Substitutions in an antibody against a bacterial CoA-binding domain protein

The antibody Fv covers a patch of helices and loops on its target, a bacterial CoA-binding domain-containing protein. The patch mixes exposed hydrophobic side chains with charged residues and open stretches of backbone. All structures here are computed, and every effect on binding is inferred from those models rather than measured.

Target sequence: MDIAKLLTTYKHIAIVGISEKPDRASHAVARYLIHAGYTIYPVNPTLSSVLGLECWPSLSDIPAEKRERIEIVNIFRKPQDVPPVVDEAIAIGAKTIWMQLGITNEAAAEKARKAGLDVVQNRCISVEHMHLVS

Starting antibody: VH: EVQLVESGGGLVQPGGSLRLSCAASGYTFRGSFFNWVRQAPGKGLEWVGWILAFIGFTTYAADFKRRFTFSLDTSKSTAYLQMNSLRAEDTAVYYCAKFDLSSYIKTTDADVWGQGTLVTVSS VL: DIQMTQSPSSLSASVGDRVTITCSASQDLGYNLNWYQQKPGKAPKVLIYFADKLESGVPSRFSGSGSGTDFTLTISSLQPEDFATYYCQQMDMDTLTFGQGTKVEIK

The two are predicted to dock like this:
Amino acid sequence: MDIAKLLTTYKHIAIVGISEKPDRASHAVARYLIHAGYTIYPVNPTLSSVLGLECWPSLSDIPAEKRERIEIVNIFRKPQDVPPVVDEAIAIGAKTIWMQLGITNEAAAEKARKAGLDVVQNRCISVEHMHLVS
Amino acid sequence: EVQLVESGGGLVQPGGSLRLSCAASGYTFRGSFFNWVRQAPGKGLEWVGWILAFIGFTTYAADFKRRFTFSLDTSKSTAYLQMNSLRAEDTAVYYCAKFDLSSYIKTTDADVWGQGTLVTVSS
Amino acid sequence: DIQMTQSPSSLSASVGDRVTITCSASQDLGYNLNWYQQKPGKAPKVLIYFADKLESGVPSRFSGSGSGTDFTLTISSLQPEDFATYYCQQMDMDTLTFGQGTKVEIK
């Protein structure tokens, strides 16, 4: 499924590694996606809330009725920290792994693809949305 | 089609301030990472920072975070770099550069660089 | 910020030589490492992206390898037009870093 199709088909996005600091990319991207009409599920083990939303320590800690709706898992983690997030994303039944700009892990990407997920690597989801959907 | 032209360089004393301009033609600042990059005489490239205007995101390399400020005037298609507390090591040619990441894994396609403007910090 | 260290800072080589340039990063980059070429008075241009992928139009004598923190640019048989300065470069949403550069000069 191409990127434009992913962004128009899906509406529920988990943001793993979201920051509370307004000058960090994960915060700015989340604000953009909220404004664009996506439902955002913040994930960061050090935060209880961000952008007026409840924040969970992991994808698995999100209540079942919410996590089963998650379609895109947008990852702001170092490459070596991606595999556990991908494992959780597969386990909760997500449709897409989206590694943010500067983030790649081909082994985790292959695992996600074999599990039937779409994979995007090394791209900014807000930039793609702006150019392809908006 | 896209062209970038820097201006505002010149001689300034240590501790002084200077504002550089980057006039863009054939380009809006939406959806692209707009960068300042500098190169000291005989030295390598050094990224100063970027702005992604449509999400209100600006970031700087650590060495510049407290002394340099980016801004955009979209009505004039012009970006600005405000440089304060200048030091001798800030002497360099300053380039503005546009990266378009919408279709690419990296910043390599549609990159546009200006010609540069020289800033000399000397007493 | 991520520190990027190239080695060597400069080298002299003859046409036909095999040239190897290394780049070490202070953090794990995965494969997110590009190689740029810059000639005097010109803007840099990308040769290699994503550690080992050749940019369109770049001659096959250029190759990249490595992952994580250690990366290599190789020119298998140096040509006259390859005398330039080479930079490794990485970026994510919050930072962009160039290595300090490696000047390749004619011997």
């Amino acid at each position: 499924m191409d990127i434009a199709k992913l962004l128009t088909t899906y509406k529920h996005i988990a943001i793993v590694g979201i920051s509370e600091k307004p000058d960090r990319a994960s915060h700015a991207v989340a604000r953009y996606l909220i404004h664009a009409g996506y439902t955002i599920y913040p994930v960061n083990p050090t935060l209880s809330s961000v952008l007026g939303l409840e924040c969970w320590p992991s994808l698995s800690d999100i209540p079942a009725e919410k996590r089963e709706r998650i379609e895109i898992v947008n990852i702001f983690r170092k490459p070596q920290d991606v595999p556990p997030v991908v494992d959780e994303a597969i386990a909760i039944g997500a449709k897409t792994i989206w590694m943010q700009l500067g983030i790649t892990n081909e082994a985790a990407a292959e695992k996600a693809r074999k599990a039937g997920l779409d994979v995007v690597q090394n791209r900014c989801i807000s930039v793609e949305h702006m150019h392809l959907v908006s | 089609e896209v062209q970038l032209v820097e201006s505002g360089g010149g001689l300034v004393q240590p501790g002084g301030s200077l504002r550089l301009s980057c006039a863009a033609s054939g380009y809006t600042f939406r959806g692209s990472f707009f960068n300042w990059v500098r190169q000291a005489p005989g030295k390598g490239l050094e990224w100063v920072g970027w702005i992604l205007a449509f999400i209100g995101f600006t970031t700087y390399a650590a060495d510049f975070k407290r002394r340099f400020t980016f801004s955009l005037d979209t009505s004039k298609s012009t970006a600005y770099l405000q440089m304060n507390s200048l030091r001798a090591e800030d002497t360099a040619v300053y380039y503005c550069a546009k990266f378009d990441l919408s279709s690419y894994i990296k910043t390599t396609d549609a990159d546009v660089w200006g010609q540069g403007t020289l800033v000399t910090v000397s007493s | 910020d991520i520190q990027m260290t190239q080695s060597p800072s400069s080298l002299s080589a003859s046409v036909g030589d095999r040239v190897t340039i290394t780049c070490s990063a202070s953090q794990d980059l995965g494969y997110n490492l590009n190689w740029y070429q810059q000639k005097p008075g010109k803007a840099p241009k990308v040769l290699i992206y994503f550690a080992d992928k050749l940019e369109s139009g770049v001659p096959s004598r250029f190759s990249g390898s490595g992952s994580g923190t250690d990366f290599t640019l190789t020119i298998s048989s140096l040509q006259p037009e390859d005398f330039a300065t080479y930079y490794c470069q990485q970026m994510d949403m919050d930072t962009l870093t160039f290595g300090q550069g490696t000047k390749v000069e004619i011997k």

Residues are numbered sequentially along each chain, not by an antibody convention. At the outset, heavy-chain CDR-H2 lies against the target helices bearing Tyr32 and Val127, while the light chain meets the target around Arg24 and Gly102. Each variant is built on the baseline, the best design so far, and compared with it.

Variant 1. Heavy-chain K106Y replaces a CDR-H3 lysine that only grazes target Asn122. The substitution is predicted to be very harmful. The tyrosine finds no stable partner, and heavy-chain Phe54 loses target Ser126 and Val127, although heavy-chain Arg30 and Ile55 gain contacts. The old lysine's faint contact cannot explain this, so the damage may come from a shift in how the antibody sits.

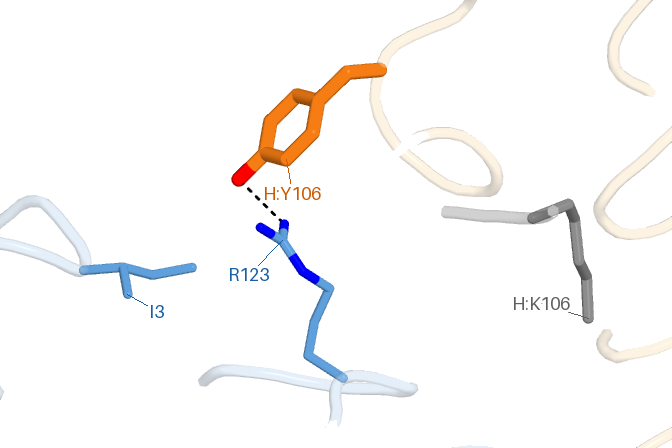
Heavy-chain K106Y near target Ile3 and Arg123, with the old binder laid onto the new pose, the old side chain gray, the new one orange and target residues blue. Throughout, dashed lines are the polar contacts of just the one model drawn; the text follows the consensus of the predictions, so the two can differ.

Variant 2. Light-chain D94E lengthens a CDR-L3 aspartate that packs against target Arg24 and Ala25, forming a salt bridge with the arginine and a hydrogen bond to the alanine's backbone. The prediction is harmless, with no real gain, so the baseline stays. Glutamate reproduces all these interactions, suggesting that the site accepts a carboxylate at either length.

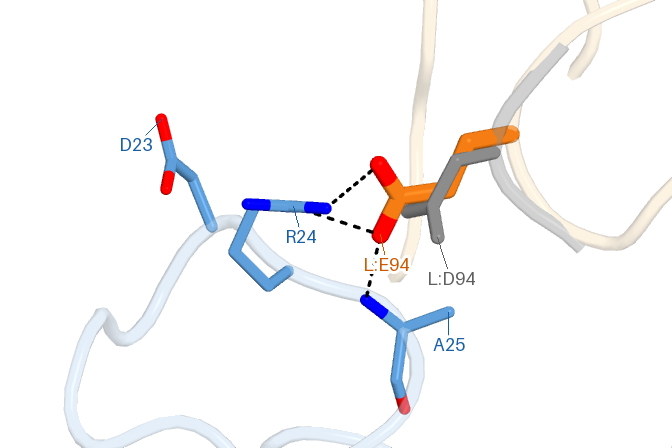
Light-chain D94E beside target Asp23, Arg24 and Ala25.

Variant 3. Light-chain D94P puts proline in place of that same aspartate, the partner of target Arg24 and Ala25. This is predicted to be severely harmful. The complex cannot be modelled with confidence, so no new contacts can be read from it. Proline lacks the carboxylate and also restricts the backbone, and either could be responsible.

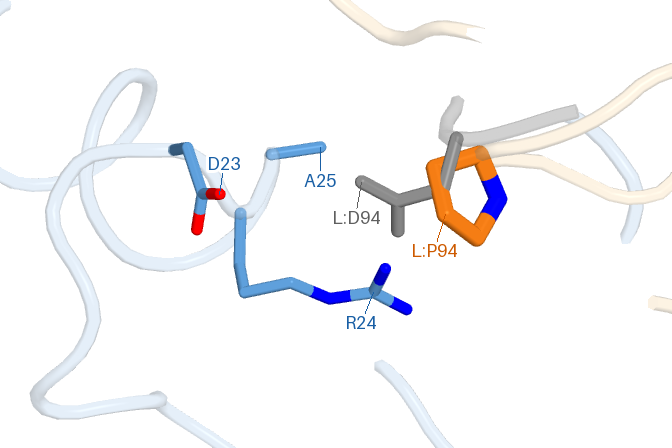
Light-chain D94P, laid onto the earlier design's pose, beside target Asp23, Arg24 and Ala25.

Variant 4. Heavy-chain G31E adds a side chain in CDR-H1, where glycine brushes target Val127, Met130 and His131. Predicted binding is essentially unchanged, and this harmless substitution is not kept. Glutamate rests on target Met130, and heavy-chain Tyr104 picks up target Arg123. There appears to be room for a long side chain, though filling it is not enough in itself.

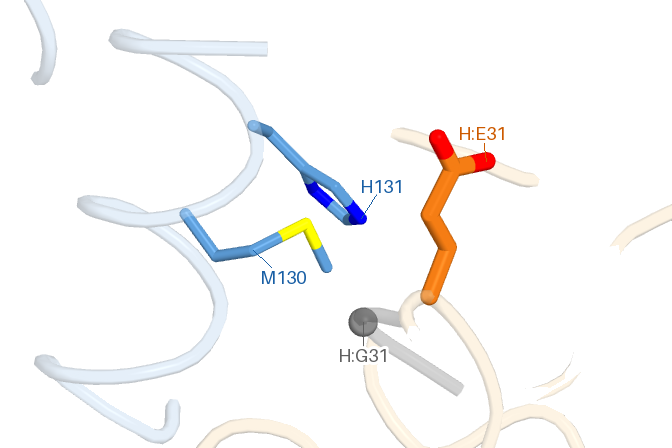
Heavy-chain G31E with target Met130 and His131.

Variant 5. Heavy-chain G31K/I105S/T107P changes the same glycine near target Met130, along with two CDR-H3 residues that have no lasting target contact. Together they are predicted to be helpful, and this becomes the baseline. Lysine packs against target Met130, the serine and proline remain off the interface, and light-chain Asn32 loosens from target Gly102. Since glutamate also reached the methionine, that contact is an incomplete explanation. Charge or CDR-H3 shape may contribute, but no single substitution can take the credit.

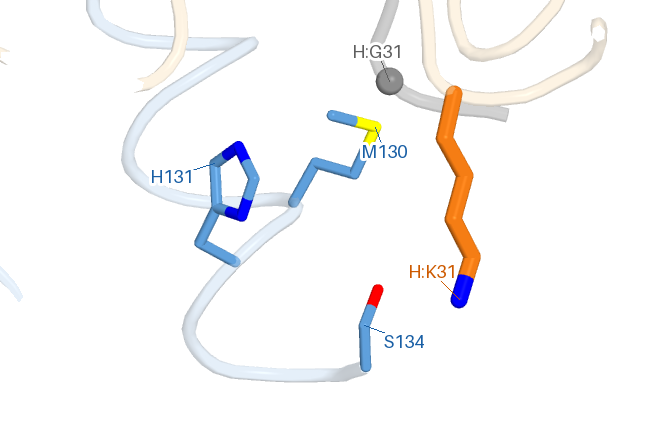
Heavy-chain G31K with target Met130, His131 and Ser134.

Variant 6. Light-chain N32V replaces a CDR-L1 asparagine that now sits only loosely against target Gly102 and Asn122. The models predict a helpful effect, and valine is carried forward. It packs against target Gly102, and the salt bridge from heavy-chain Lys65 to target Asp23, seen in the starting design, reappears. Glycine leaves its backbone exposed, and a compact nonpolar group probably covers it better than a polar amide that is not hydrogen bonding.

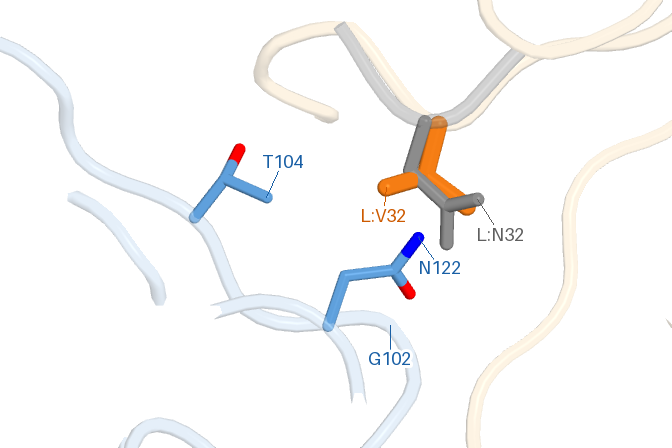
Light-chain N32V with target Gly102, Thr104 and Asn122.

Variant 7. Heavy-chain L101Y enlarges a CDR-H3 leucine that in this baseline leans on target Val127. It is predicted to be helpful and joins the baseline. The tyrosine packs against target Leu101, as light-chain Met91 now does too. Hydrogen bonds also form from heavy-chain Ser103 to target Arg123, and from the light-chain Tyr31 backbone to target Thr104. The ring plausibly fills out a hydrophobic cluster and steadies the neighboring loops.

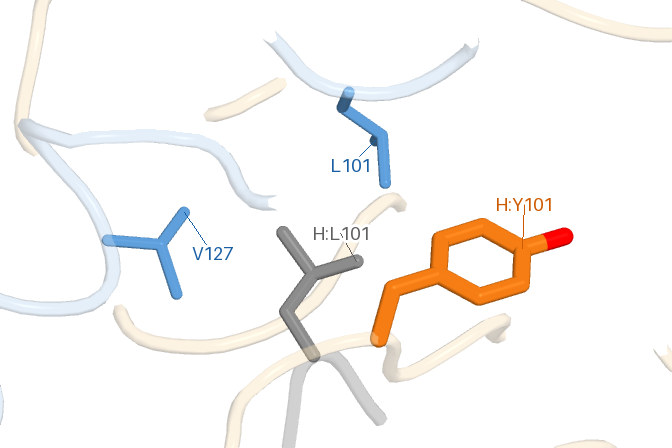
Heavy-chain L101Y with target Leu101 and Val127.

Variant 8. Heavy-chain K31N/Y104D and light-chain M91Q alter residues that rest on target Met130, His131 and Leu101, respectively. The combination is predicted to be harmful and is dropped. Asparagine keeps its contact, but aspartate merely skims target Arg123 and glutamine target Gly102. Heavy-chain Leu52 loses target Val127, and heavy-chain Ser103 loses a hydrogen bond to target Glu128. Trading packed side chains for polar ones is a likely cause, though the individual effects cannot be separated.

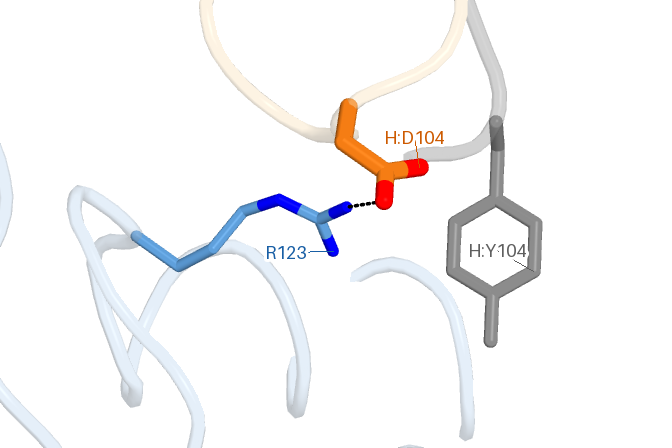
Heavy-chain Y104D near target Arg123, with the old binder laid onto the new pose.

Variant 9. Heavy-chain K31I/Y101E comes with light-chain Y31G. The old heavy-chain residues touch target Met130 and Leu101, while the light-chain tyrosine covers target Thr104 and Asn122. A strongly harmful effect is predicted, leaving the baseline in place. Isoleucine reaches target Met130 and His131, but glutamate hardly meets target Leu101, and glycine retains only the backbone hydrogen bond to target Thr104. Heavy-chain Ile55 also loses target Ala28. Removing two rings and placing a charge beside a hydrophobic residue probably outweighs the added contact.

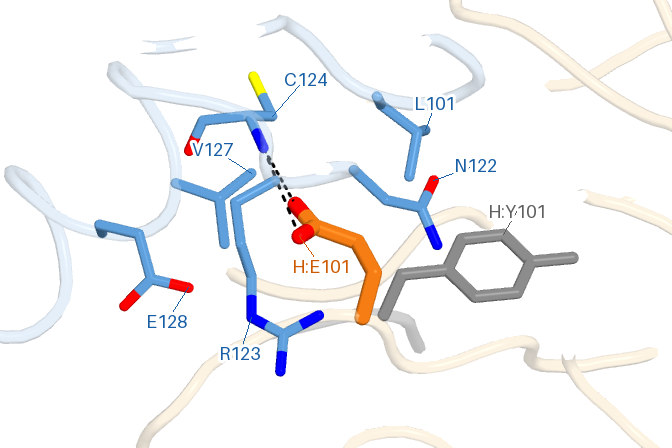
Heavy-chain Y101E with target Leu101, Arg123, Val127 and Glu128.

Variant 10. Light-chain M93P replaces a CDR-L3 methionine nestled among target Ala25, Gln100, Leu101 and Cys124. This variant is rejected, as it is predicted to be very harmful. Proline contacts target Phe76 and Ile103 instead, and the heavy chain loses packing on target Val127 and hydrogen bonds to target Glu128 and His131. A short, rigid ring seems unable to stand in for a flexible chain that bridges several parts of the target.

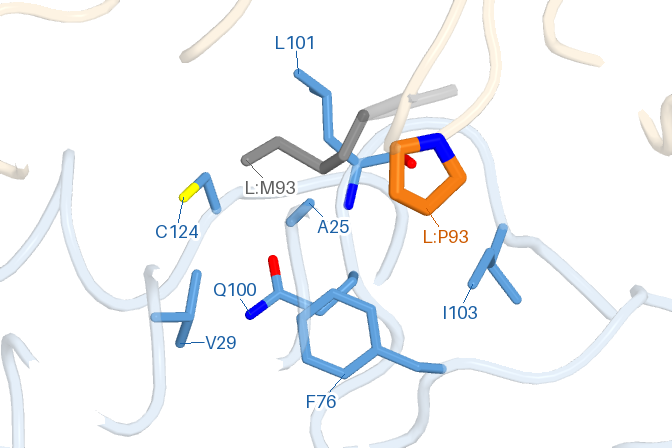
Light-chain M93P with target Ala25, Phe76, Gln100, Leu101, Ile103 and Cys124.

Variant 11. Heavy-chain I55K changes a CDR-H2 isoleucine that lies on target Ala28 and Tyr32 and bonds through its backbone to target Arg31. The predicted result is highly harmful, and isoleucine stays. Lysine holds no consistent contact. Despite gains around target Met130, heavy-chain Phe33, Leu52 and Phe57 each lose a partner. A positive charge is probably a poor match for a nonpolar helix face next to an arginine.

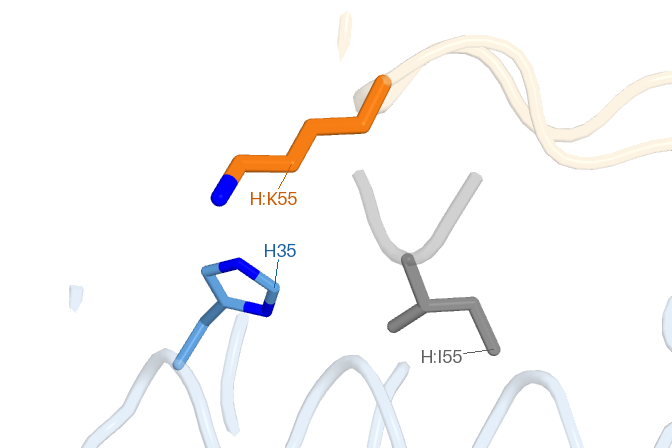
Heavy-chain I55K near target His35, with the old binder laid onto the new pose.

Variant 12. Heavy-chain F57W and light-chain G30K/V32I each add bulk. The phenylalanine spans target Asp23, Arg24, Ala25 and Ala28, the glycine grazes target Thr104, and the valine touches target Gly102 and Asn122. The set is predicted to be very harmful and is discarded. Tryptophan reaches target Leu101 but leaves Asp23 and Ala28. Lysine's backbone bonds to target Thr104, and isoleucine moves from target Gly102 to Thr104, while light-chain Tyr31 loses its hold on that threonine and on target Asn122. Crowding may rearrange the fit, although no one substitution can be blamed.

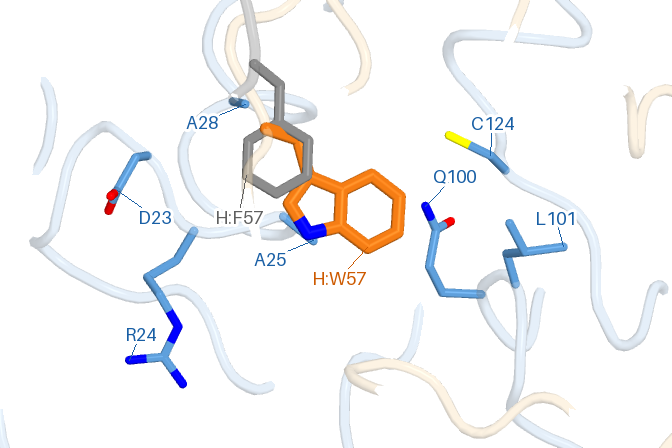
Heavy-chain F57W with target Asp23, Arg24, Ala25, Ala28 and Leu101.

Variant 13. Light-chain M91H replaces the CDR-L3 methionine resting on target Leu101. The prediction is harmful, so methionine is retained. Histidine still touches the leucine, and heavy-chain Tyr104 gains target Leu132, but light-chain Met93 loses target Gln100. A stiffer, more polar side chain likely suits this cluster less well, which would also fit the glutamine in variant 8.

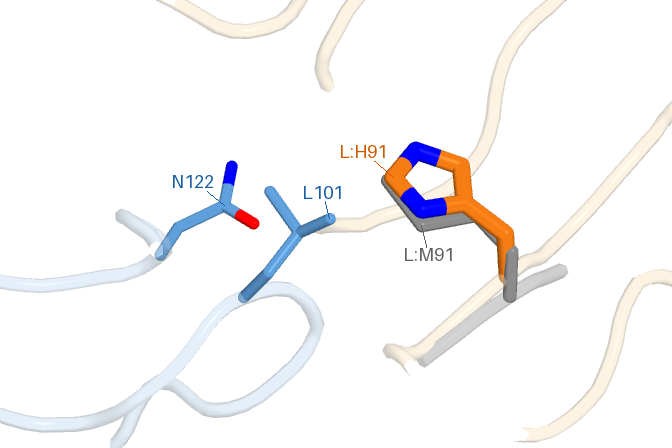
Light-chain M91H with target Leu101 and Asn122.

Variant 14. Heavy-chain R30K/L52V/Y101W changes an arginine that brushes target Met130, a leucine on target Val127 and the tyrosine on target Leu101. These substitutions are jointly predicted to be harmful and are not adopted. Tryptophan keeps its partner, but the shorter lysine and valine make no sustained contact. Heavy-chain Ile55 loses target Ala28, and heavy-chain Ser103 loses its bond to target Arg123. Reduced reach, an oversized ring or both could be responsible.

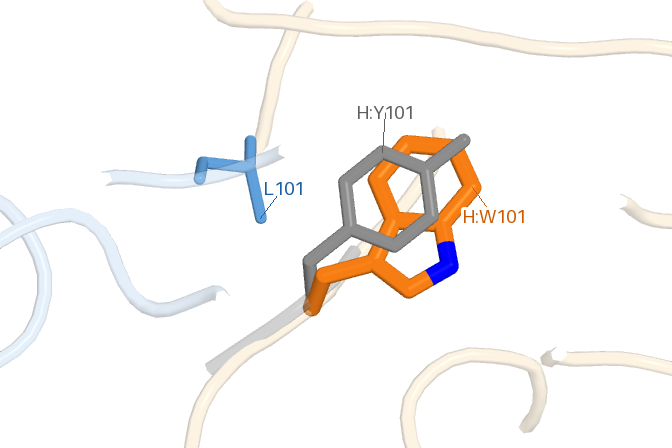
Heavy-chain Y101W with target Leu101.

The best design is variant 7, which carries heavy-chain G31K/L101Y/I105S/T107P and light-chain N32V. Its interface is modelled confidently, and its predicted binding is far better than that of the starting antibody.

Final antibody: VH: EVQLVESGGGLVQPGGSLRLSCAASGYTFRKSFFNWVRQAPGKGLEWVGWILAFIGFTTYAADFKRRFTFSLDTSKSTAYLQMNSLRAEDTAVYYCAKFDYSSYSKPTDADVWGQGTLVTVSS VL: DIQMTQSPSSLSASVGDRVTITCSASQDLGYVLNWYQQKPGKAPKVLIYFADKLESGVPSRFSGSGSGTDFTLTISSLQPEDFATYYCQQMDMDTLTFGQGTKVEIK

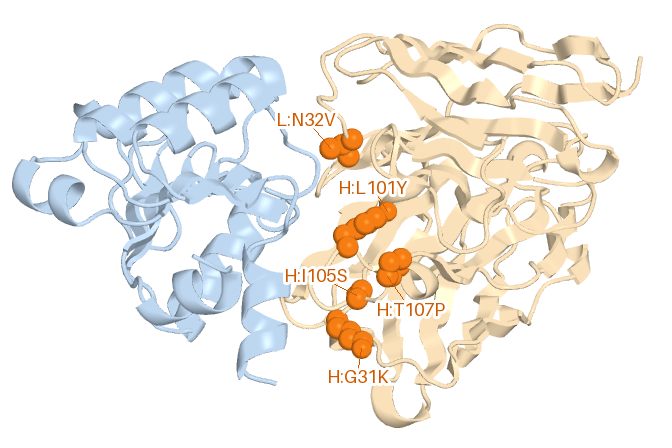
The final complex, with the target pale blue, the binder pale orange and side chains that differ from the start shown as orange spheres.

The predictions favor a hydrophobic center around target Leu101, supplied by heavy-chain Phe33 and Tyr101 and the flexible light-chain Met91 and Met93. They also favor nonpolar cover for the target helices from heavy-chain Leu52, Phe54, Ile55 and Phe57, and a compact light-chain Val32 over target Gly102, with light-chain Tyr31 alongside.

Around that center, the favored design places an acid at light-chain 94, either aspartate or glutamate, against target Arg24. Heavy-chain Lys65 pairs with target Asp23, heavy-chain Ser102 and Ser103 provide hydrogen bonds, and heavy-chain Lys31 and Tyr104 rest on target Met130 and His131.

The models disfavor proline at light-chain 93 or 94, lysine at heavy-chain 55, histidine at light-chain 91 and tyrosine at heavy-chain 106. Other polar groups beside target Leu101, and extra bulk at heavy-chain 57 or 101 or light-chain 32, also look risky, although that evidence comes only from combined substitutions.